Designing a nanobody against a Bacillus cereus group-specific protein

An aspartate carries its negative charge on one of the helices of our target, the group-specific protein of Bacillus cereus. Around it lies a mostly helical site that mixes polar side chains with leucines and isoleucines. The binder is a nanobody, with binding loops CDR1, CDR2 and CDR3. Every structure and every effect on binding described here comes from computation, not from experiment.

Target sequence: MNKSLSDSSNQLLQEIDRKMSIIESMLILRYISGYVPIEEAYEVHQMLLEVFQLLLMLQHESKMASLAKGLSLQLQTIQEAYTRIIR

Starting nanobody: QVQLVESGGGVVQAGGSLRLSCAASGSAFIIVRAAWYRQAPGNVRRLVAAIFLLGGFINYEDSVRGRFTISRDNAENTVSLQMNSLKPEDTAIYYCNVRYVDVEEKKPYESWGQGTQVTVSS

In silico complex, binder last:
């Protein structure tokens, strides 16, 4: 019946997870370097917006709402950490 | 490249426990995210649990929440999955997955383990 919805939710989750990992990787690299290139800061900001949009889509999947909430809190934590490094 | 060595799989009765371990080795790397995935016959590989370095968040698939615990030891570069109250439905090949940063290349990478079988008999 809704086999495709389960697969779609899994694909959304995988994409969100991958983008969050990239963002966190860039944060770690810049923490080590002590410097964030301006071009990279814009790229990270764009990725954060994309992840927020994907999380909104995941939240509309009723069985995924709890997981999406947890990921949103993690993303907020990452965003706050990145803001402190840039400054 | 980071190499992953998995251990701890096996056969266990329903209600039992197993602990999976994944040791990461390589030159000058920082683990950003570690995860366990599982794949049952005829199904796609699915996320079981993930733990991220920053933020300290841990995420679990709903069916394992409260029964499984993912942990990491940054000093030993190991990732573990404690599996309690095992059910026949947990039978699958479990894969360790690590996303890391190579400190010299300053680039992100991903490695997969070769998988370890977990079989839960009723």
């Amino acid at each position: 019946m809704n086999k495709s919805l389960s697969d779609s939710s899994n694909q959304l989750l995988q994409e969100i997870d991958r983008k969050m990992s990239i963002i966190e990787s860039m944060l770690i690299l810049r923490y080590i370097s002590g410097y964030v290139p301006i071009e990279e800061a814009y790229e990270v900001h764009q990725m954060l917006l994309e992840v927020f949009q994907l999380l909104l889509m995941l939240q509309h999947e009723s069985k995924m709402a709890s997981l999406a909430k947890g990921l949103s809190l993690q993303l907020q934590t990452i965003q706050e950490a990145y803001t402190r490094i840039i400054r | 490249q980071v190499q992953l060595v998995e251990s701890g799989g096996g056969v266990v009765q329903a209600g039992g426990s197993l602990r999976l371990s994944c040791a990461a080795s390589g030159s000058a790397f920082i683990i950003v995210r570690a995860a366990w995935y599982r794949q049952a016959p005829g199904n796609v590989r699915r996320l079981v649990a993930a733990i991220f370095l920053l933020g300290g968040f841990i995420n679990y698939e709903d069916s394992v929440r409260g029964r499984f615990t993912i942990s990491r030891d940054n000093a030993e570069n190991t990732v573990s999955l404690q599996m309690n109250s095992l059910k026949p439905e947990d039978t699958a090949i479990y894969y360790c997955n690590v996303r890391y940063v190579d400190v010299e290349e300053k680039k992100p990478y991903e490695s997969w383990g070769q998988g370890t079988q977990v079989t839960v008999s009723s």

Residues are numbered sequentially along each chain, not by an antibody scheme. Each trial is made on the best design so far and compared with it.

Problem: What would you expect N59L, in the binder's CDR2, to do to the strength of binding?

Solution: It is predicted to strengthen it greatly. N59 only grazes the target's L67, whereas leucine packs against the target's D17 and L71. The framework also gains contacts with the target's N10 and L13. A nonpolar side chain probably suits this leucine-rich neighborhood better than an amide does. N59L is carried forward.

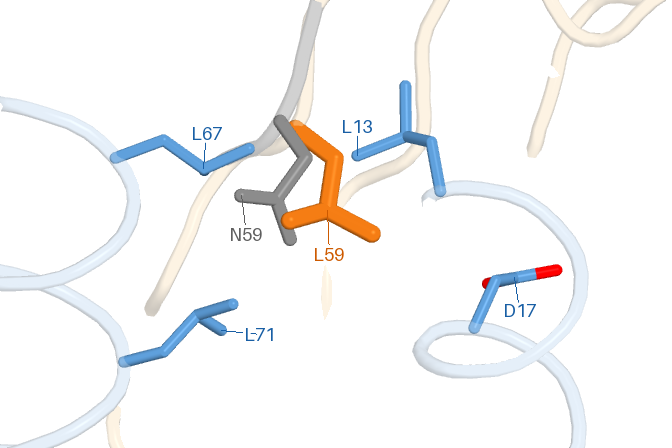
N59L near the target's L13, D17, L67 and L71, with the old side chain in gray, the new one in orange and target residues in blue. Dashes in these pictures mark polar contacts in a single prediction; the text follows the consensus of the predictions, so the two can differ.

Problem: Can you predict the consequence of F52I, also in CDR2, for target engagement?

Solution: Probably weaker engagement. The ring of F52 lies across the target's D17, M20, S21 and E24, while isoleucine packs only against Q74. The pose shifts, and the binder's L54 loses its backbone hydrogen bond to the target's E24. The smaller, branched side chain seems unable to cover the same surface. F52 stays.

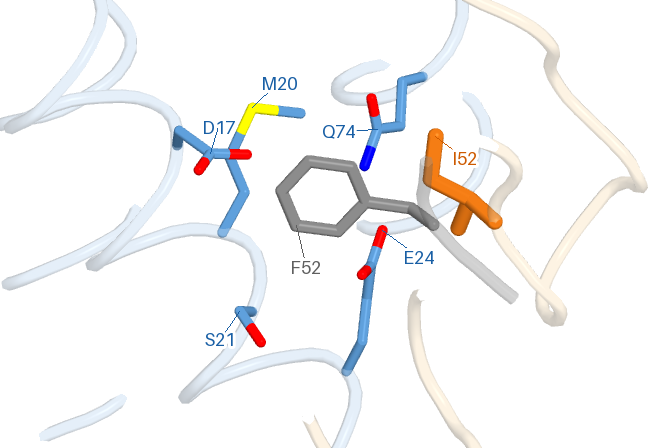
F52I with the target's D17, M20, S21, E24 and Q74.

Problem: Does V101I, in CDR3, make this a better or a worse binder?

Solution: Neither; predicted binding stays comparable. Valine and isoleucine both pack against the target's S25 and L29, so the extra carbon appears to be tolerated without adding anything. V101 stays.

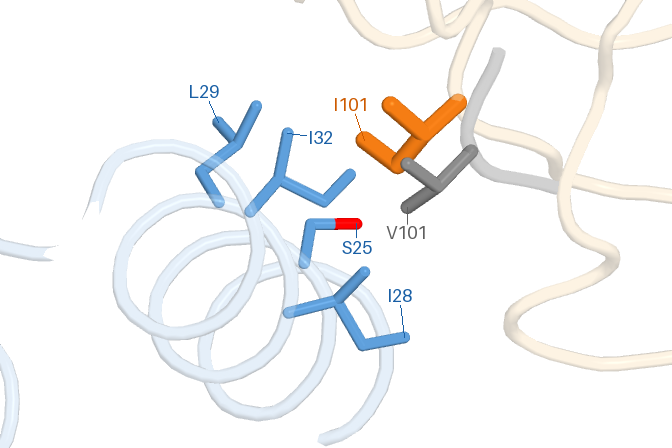
V101I with the target's S25, I28, L29 and I32.

Problem: What would you expect V101S to do to binding strength, if anything?

Solution: It is predicted to weaken it sharply. Serine still touches the target's L29, but it trades valine's packing on S25 for a hydrogen bond. Since isoleucine is tolerated, the position probably needs nonpolar bulk, which a hydroxyl group does not replace. The mutation is dropped.

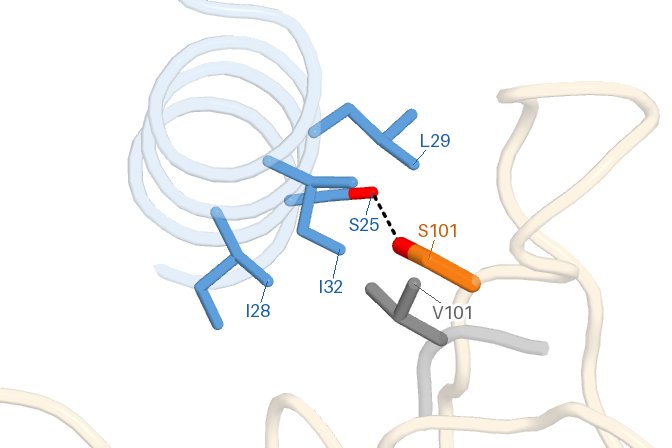
V101S with the target's S25, I28, L29 and I32.

Problem: What consequence do you predict for target engagement from I30W/R33N, in CDR1?

Solution: Probably weaker engagement. I30 packs against the target's I28, but tryptophan finds no lasting contact. R33 forms a salt bridge with the target's D17, which neutral asparagine reduces to a hydrogen bond. Either loss could be responsible, and neither mutation is kept.

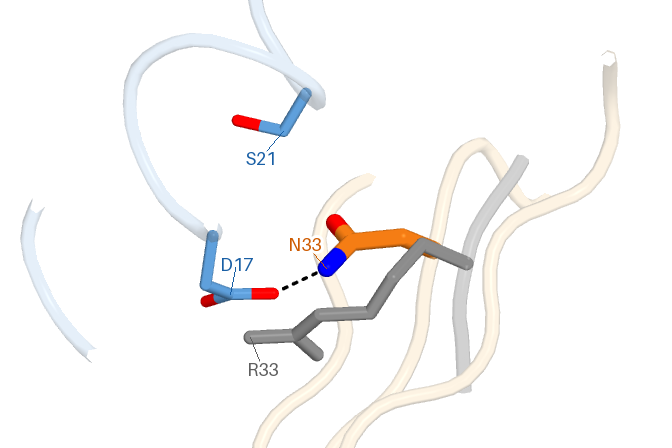
R33N with the target's D17 and S21.

Problem: Could you assess whether R33N/R99N, spanning CDR1 and CDR3, gives a better or a worse binder?

Solution: A far worse binder, by prediction. Both arginines form salt bridges with the target's D17. Afterward, N33 hydrogen-bonds to the target's D17 and S21, and N99 to S21, but both salt bridges are gone. Neutral amides seem a poor substitute for positive charge here, although the trial cannot apportion the loss. Both arginines stay.

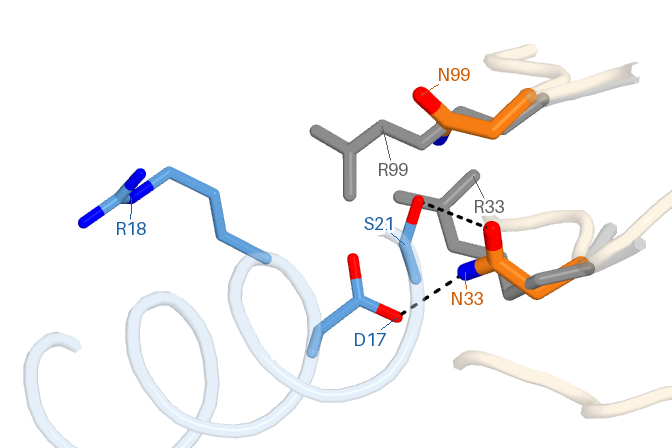
R33N/R99N with the target's D17, R18 and S21.

Problem: How would you expect I30M/L53F, in CDR1 and CDR2, to affect the strength of binding?

Solution: Probably very little. Methionine keeps the contact of I30 with the target's I28 and also reaches I32. Phenylalanine gives up the contact of L53 with the target's I28 and merely brushes E24. The changes may offset each other, or both may be minor. Neither is kept.

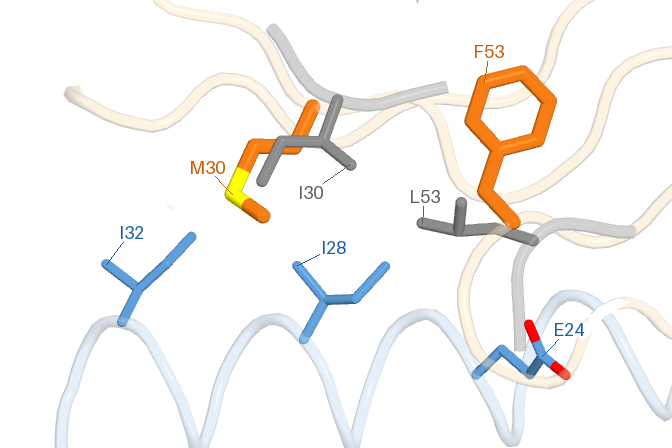
I30M/L53F with the target's E24, I28 and I32.

Problem: Can you predict what F52Y means for target engagement?

Solution: Probably weaker engagement. Tyrosine hydrogen-bonds to the target's D17 and still packs on M20 and E24, but lacks phenylalanine's packing on D17 and S21. Burying a hydroxyl means stripping away its water, and the new bond may not repay that cost. F52 stays.

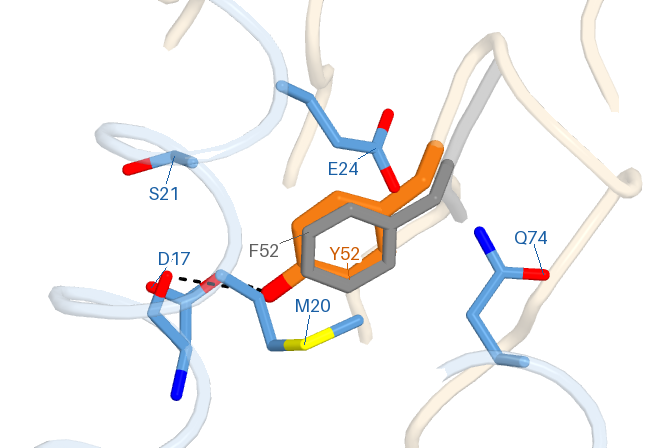
F52Y with the target's D17, M20, S21, E24 and Q74.

Problem: Does L53I turn this into a better or a worse binder?

Solution: Neither; it is modelled as comparable. Like phenylalanine before it, isoleucine loses leucine's contact with the target's I28 and only skims E24. That contact therefore seems to contribute little. L53 stays.

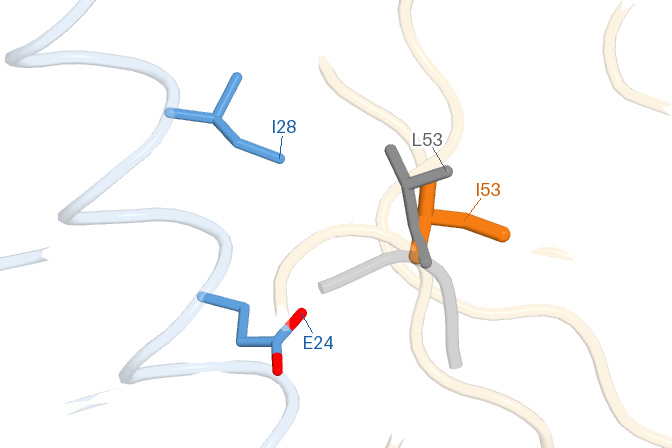
L53I with the target's E24 and I28.

Problem: What would you expect L54I/F57L, both in CDR2, to do to the strength of binding?

Solution: Probably strengthen it. I54 keeps the packing of L54 on the target's E24, L27 and I28, but its backbone hydrogen bond moves from E24 to Q74. L57 keeps the contact of F57 with the target's Q74 and loses L71. The pose shifts: the binder's F52 leaves the target's D17 and gains Q74, while the binder's L59 gains the target's G70. The loop may sit better this way, but neither mutation can be credited alone. Both are carried forward.

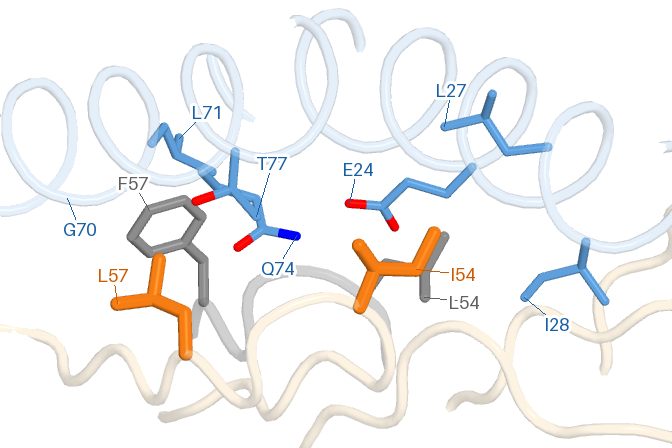
L54I/F57L with the target's E24, L27, I28, G70, L71, Q74 and T77.

Problem: On this updated design, what consequence do you predict for engagement from F52Y?

Solution: Probably weaker engagement again. F52 now packs on the target's E24 and Q74. Tyrosine keeps E24 but leaves Q74, packing on M20 and D17 and hydrogen-bonding to the latter. The binder's L59 loses the target's G70, and framework hydrogen bonds to the target's N10 and S66 disappear. The hydroxyl may disturb the wider fit. F52 stays.

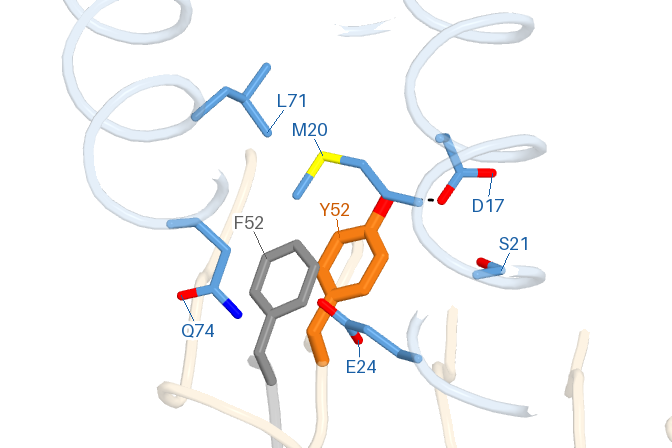
F52Y with the target's D17, M20, S21, E24, L71 and Q74.

Problem: Could you assess whether L57H makes a better or a worse binder?

Solution: A better binder, by prediction. Leucine packs only on the target's Q74. Histidine keeps that contact, adds L73 and hydrogen-bonds to T77. A ring that can both pack and hydrogen-bond plausibly suits this partly polar patch. L57H is carried forward.

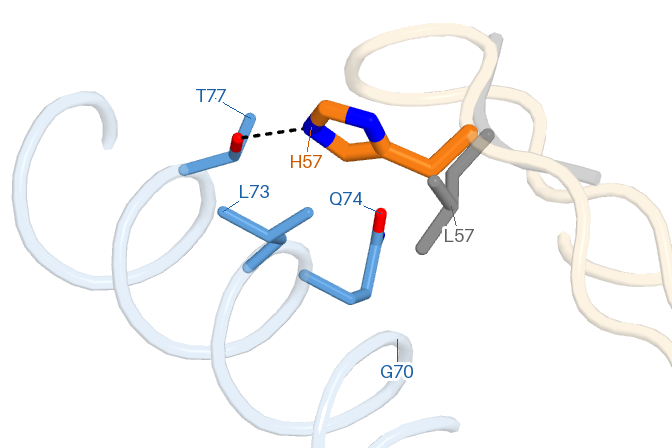
L57H with the target's G70, L73, Q74 and T77.

Problem: What would you expect R33H to do to binding strength?

Solution: Probably weaken it. Histidine hydrogen-bonds to the target's D17 and packs on D17 and S21, but arginine's salt bridge is lost, and so is the one made by the binder's R99. Histidine is shorter and mostly uncharged at neutral pH, which probably makes it a poorer partner for aspartate. R33 stays.

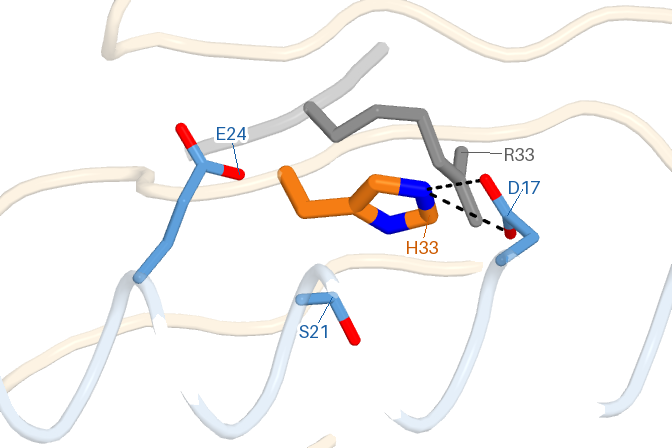
R33H with the target's D17, S21 and E24.

Problem: Can you predict the consequence of R99G for target engagement?

Solution: Probably weaker engagement. R99 forms a salt bridge with the target's D17 and packs along R18 and S21, whereas glycine hardly reaches S21. The loss of both charge and packing is the likely cause, and glycine may also loosen CDR3. R99 stays.

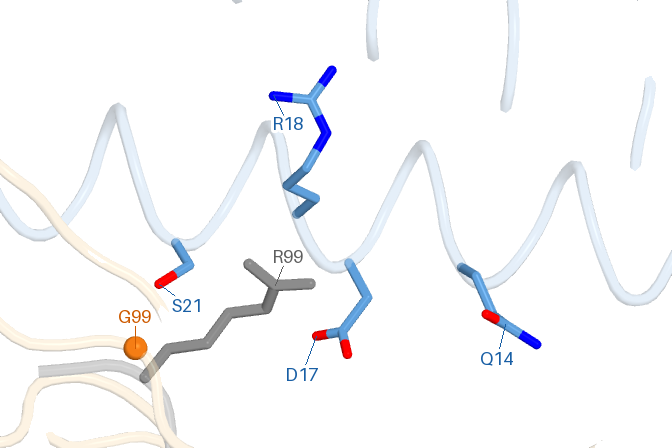
R99G with the target's Q14, D17, R18 and S21.

Problem: Does V32N/H57T, in CDR1 and CDR2, give a better or a worse binder?

Solution: A worse binder, by prediction. V32 packs on the target's E24; asparagine instead packs on I28 and hydrogen-bonds to the backbone of S21. Threonine packs on and hydrogen-bonds to the target's Q74, but loses histidine's contacts with L73 and T77. That shorter reach may matter, though V32N could share the blame. Neither is kept.

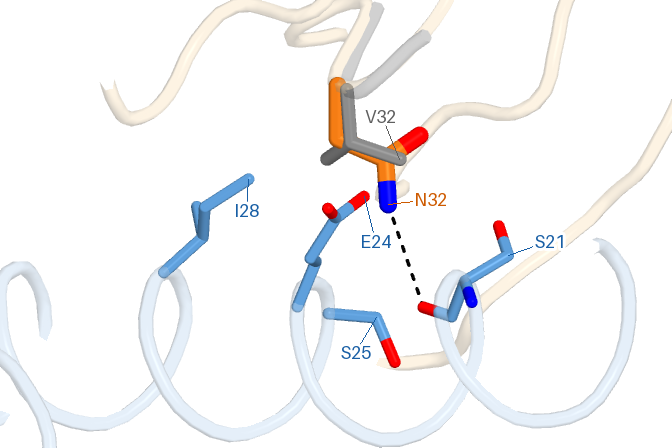
V32N with the target's S21, E24, S25 and I28.

Problem: What, if anything, would you expect Y100E, in CDR3, to do to the strength of binding?

Solution: Probably nothing. Tyrosine and glutamate alike only graze the target's S25. The position lies at the margin of the interface, which probably explains why such different chemistry is tolerated. Y100 stays.

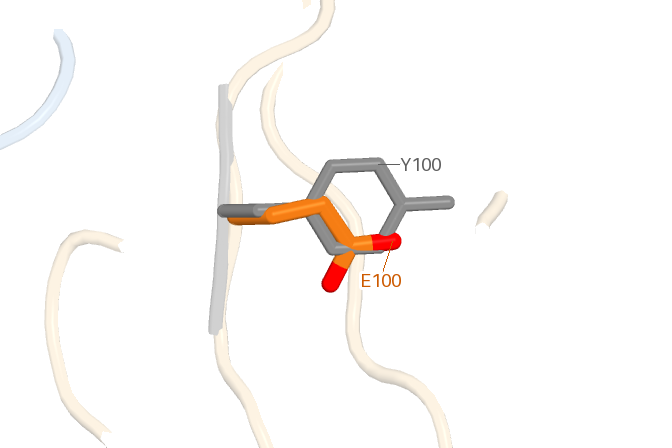
Y100E, with no target residue close enough to be drawn.

Problem: What consequence do you predict for target engagement from R33K?

Solution: Probably no change in engagement. Lysine preserves the salt bridge to the target's D17, although the binder's E110 comes close to that like charge and the binder's V32 loses the target's E24. Set beside asparagine and histidine, this suggests that positive charge matters more than arginine's particular shape. R33 stays.

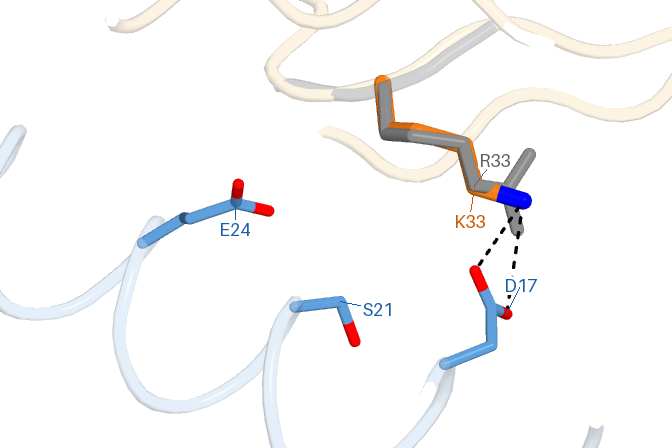
R33K with the target's D17, S21 and E24.

Problem: Could you assess whether V32Y makes a better or a worse binder?

Solution: Neither; predicted binding stays comparable. Valine packs on the target's E24, and tyrosine spreads across S21, E24, S25 and I28. Meanwhile the binder's L53, D62 and R99 lose contacts with the target's I28, S66 and R18, respectively, which may cancel the gain. V32 stays.

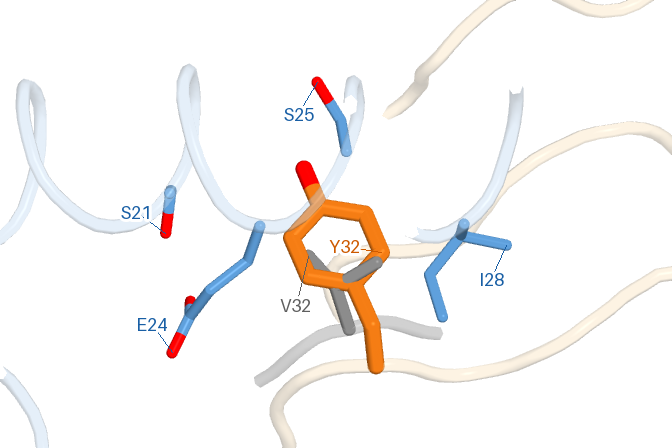
V32Y with the target's S21, E24, S25 and I28.

The best design overall carries L54I/F57H/N59L, all in CDR2. It is predicted to bind far better than the starting nanobody, and its interface is modelled with confidence.

Final nanobody: QVQLVESGGGVVQAGGSLRLSCAASGSAFIIVRAAWYRQAPGNVRRLVAAIFLIGGHILYEDSVRGRFTISRDNAENTVSLQMNSLKPEDTAIYYCNVRYVDVEEKKPYESWGQGTQVTVSS

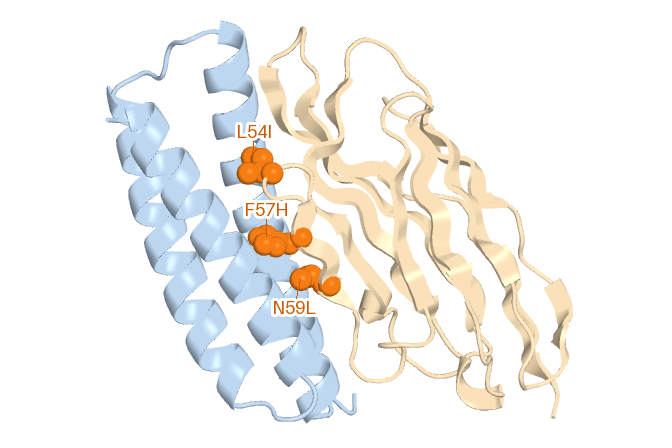
The final complex, with the target in pale blue, the binder in pale orange and the side chains that differ from the start as orange spheres.

The predictions favor positive charge facing the target's D17: arginine or lysine at binder position 33, and arginine at 99. They also favor a CDR2 that packs closely against the helices. That means leucine at 59 against the target's G70 and L71, phenylalanine at 52 against E24 and Q74, and histidine at 57 reaching L73, Q74 and T77. Isoleucine at binder position 54 covers the target's E24, L27 and I28, though its benefit is seen only together with F57L. In CDR3, position 101 does best with valine or isoleucine against the target's S25 and L29. Binder positions 53 and 100 appear permissive, and 32 accepts tyrosine without gain.

The predictions argue against neutral residues at binder positions 33 and 99, isoleucine or tyrosine at 52, and serine at 101. On this target, a new hydrogen bond is predicted to help when it comes on top of existing packing, as with H57, and is a poor exchange for a salt bridge or a well-placed nonpolar side chain.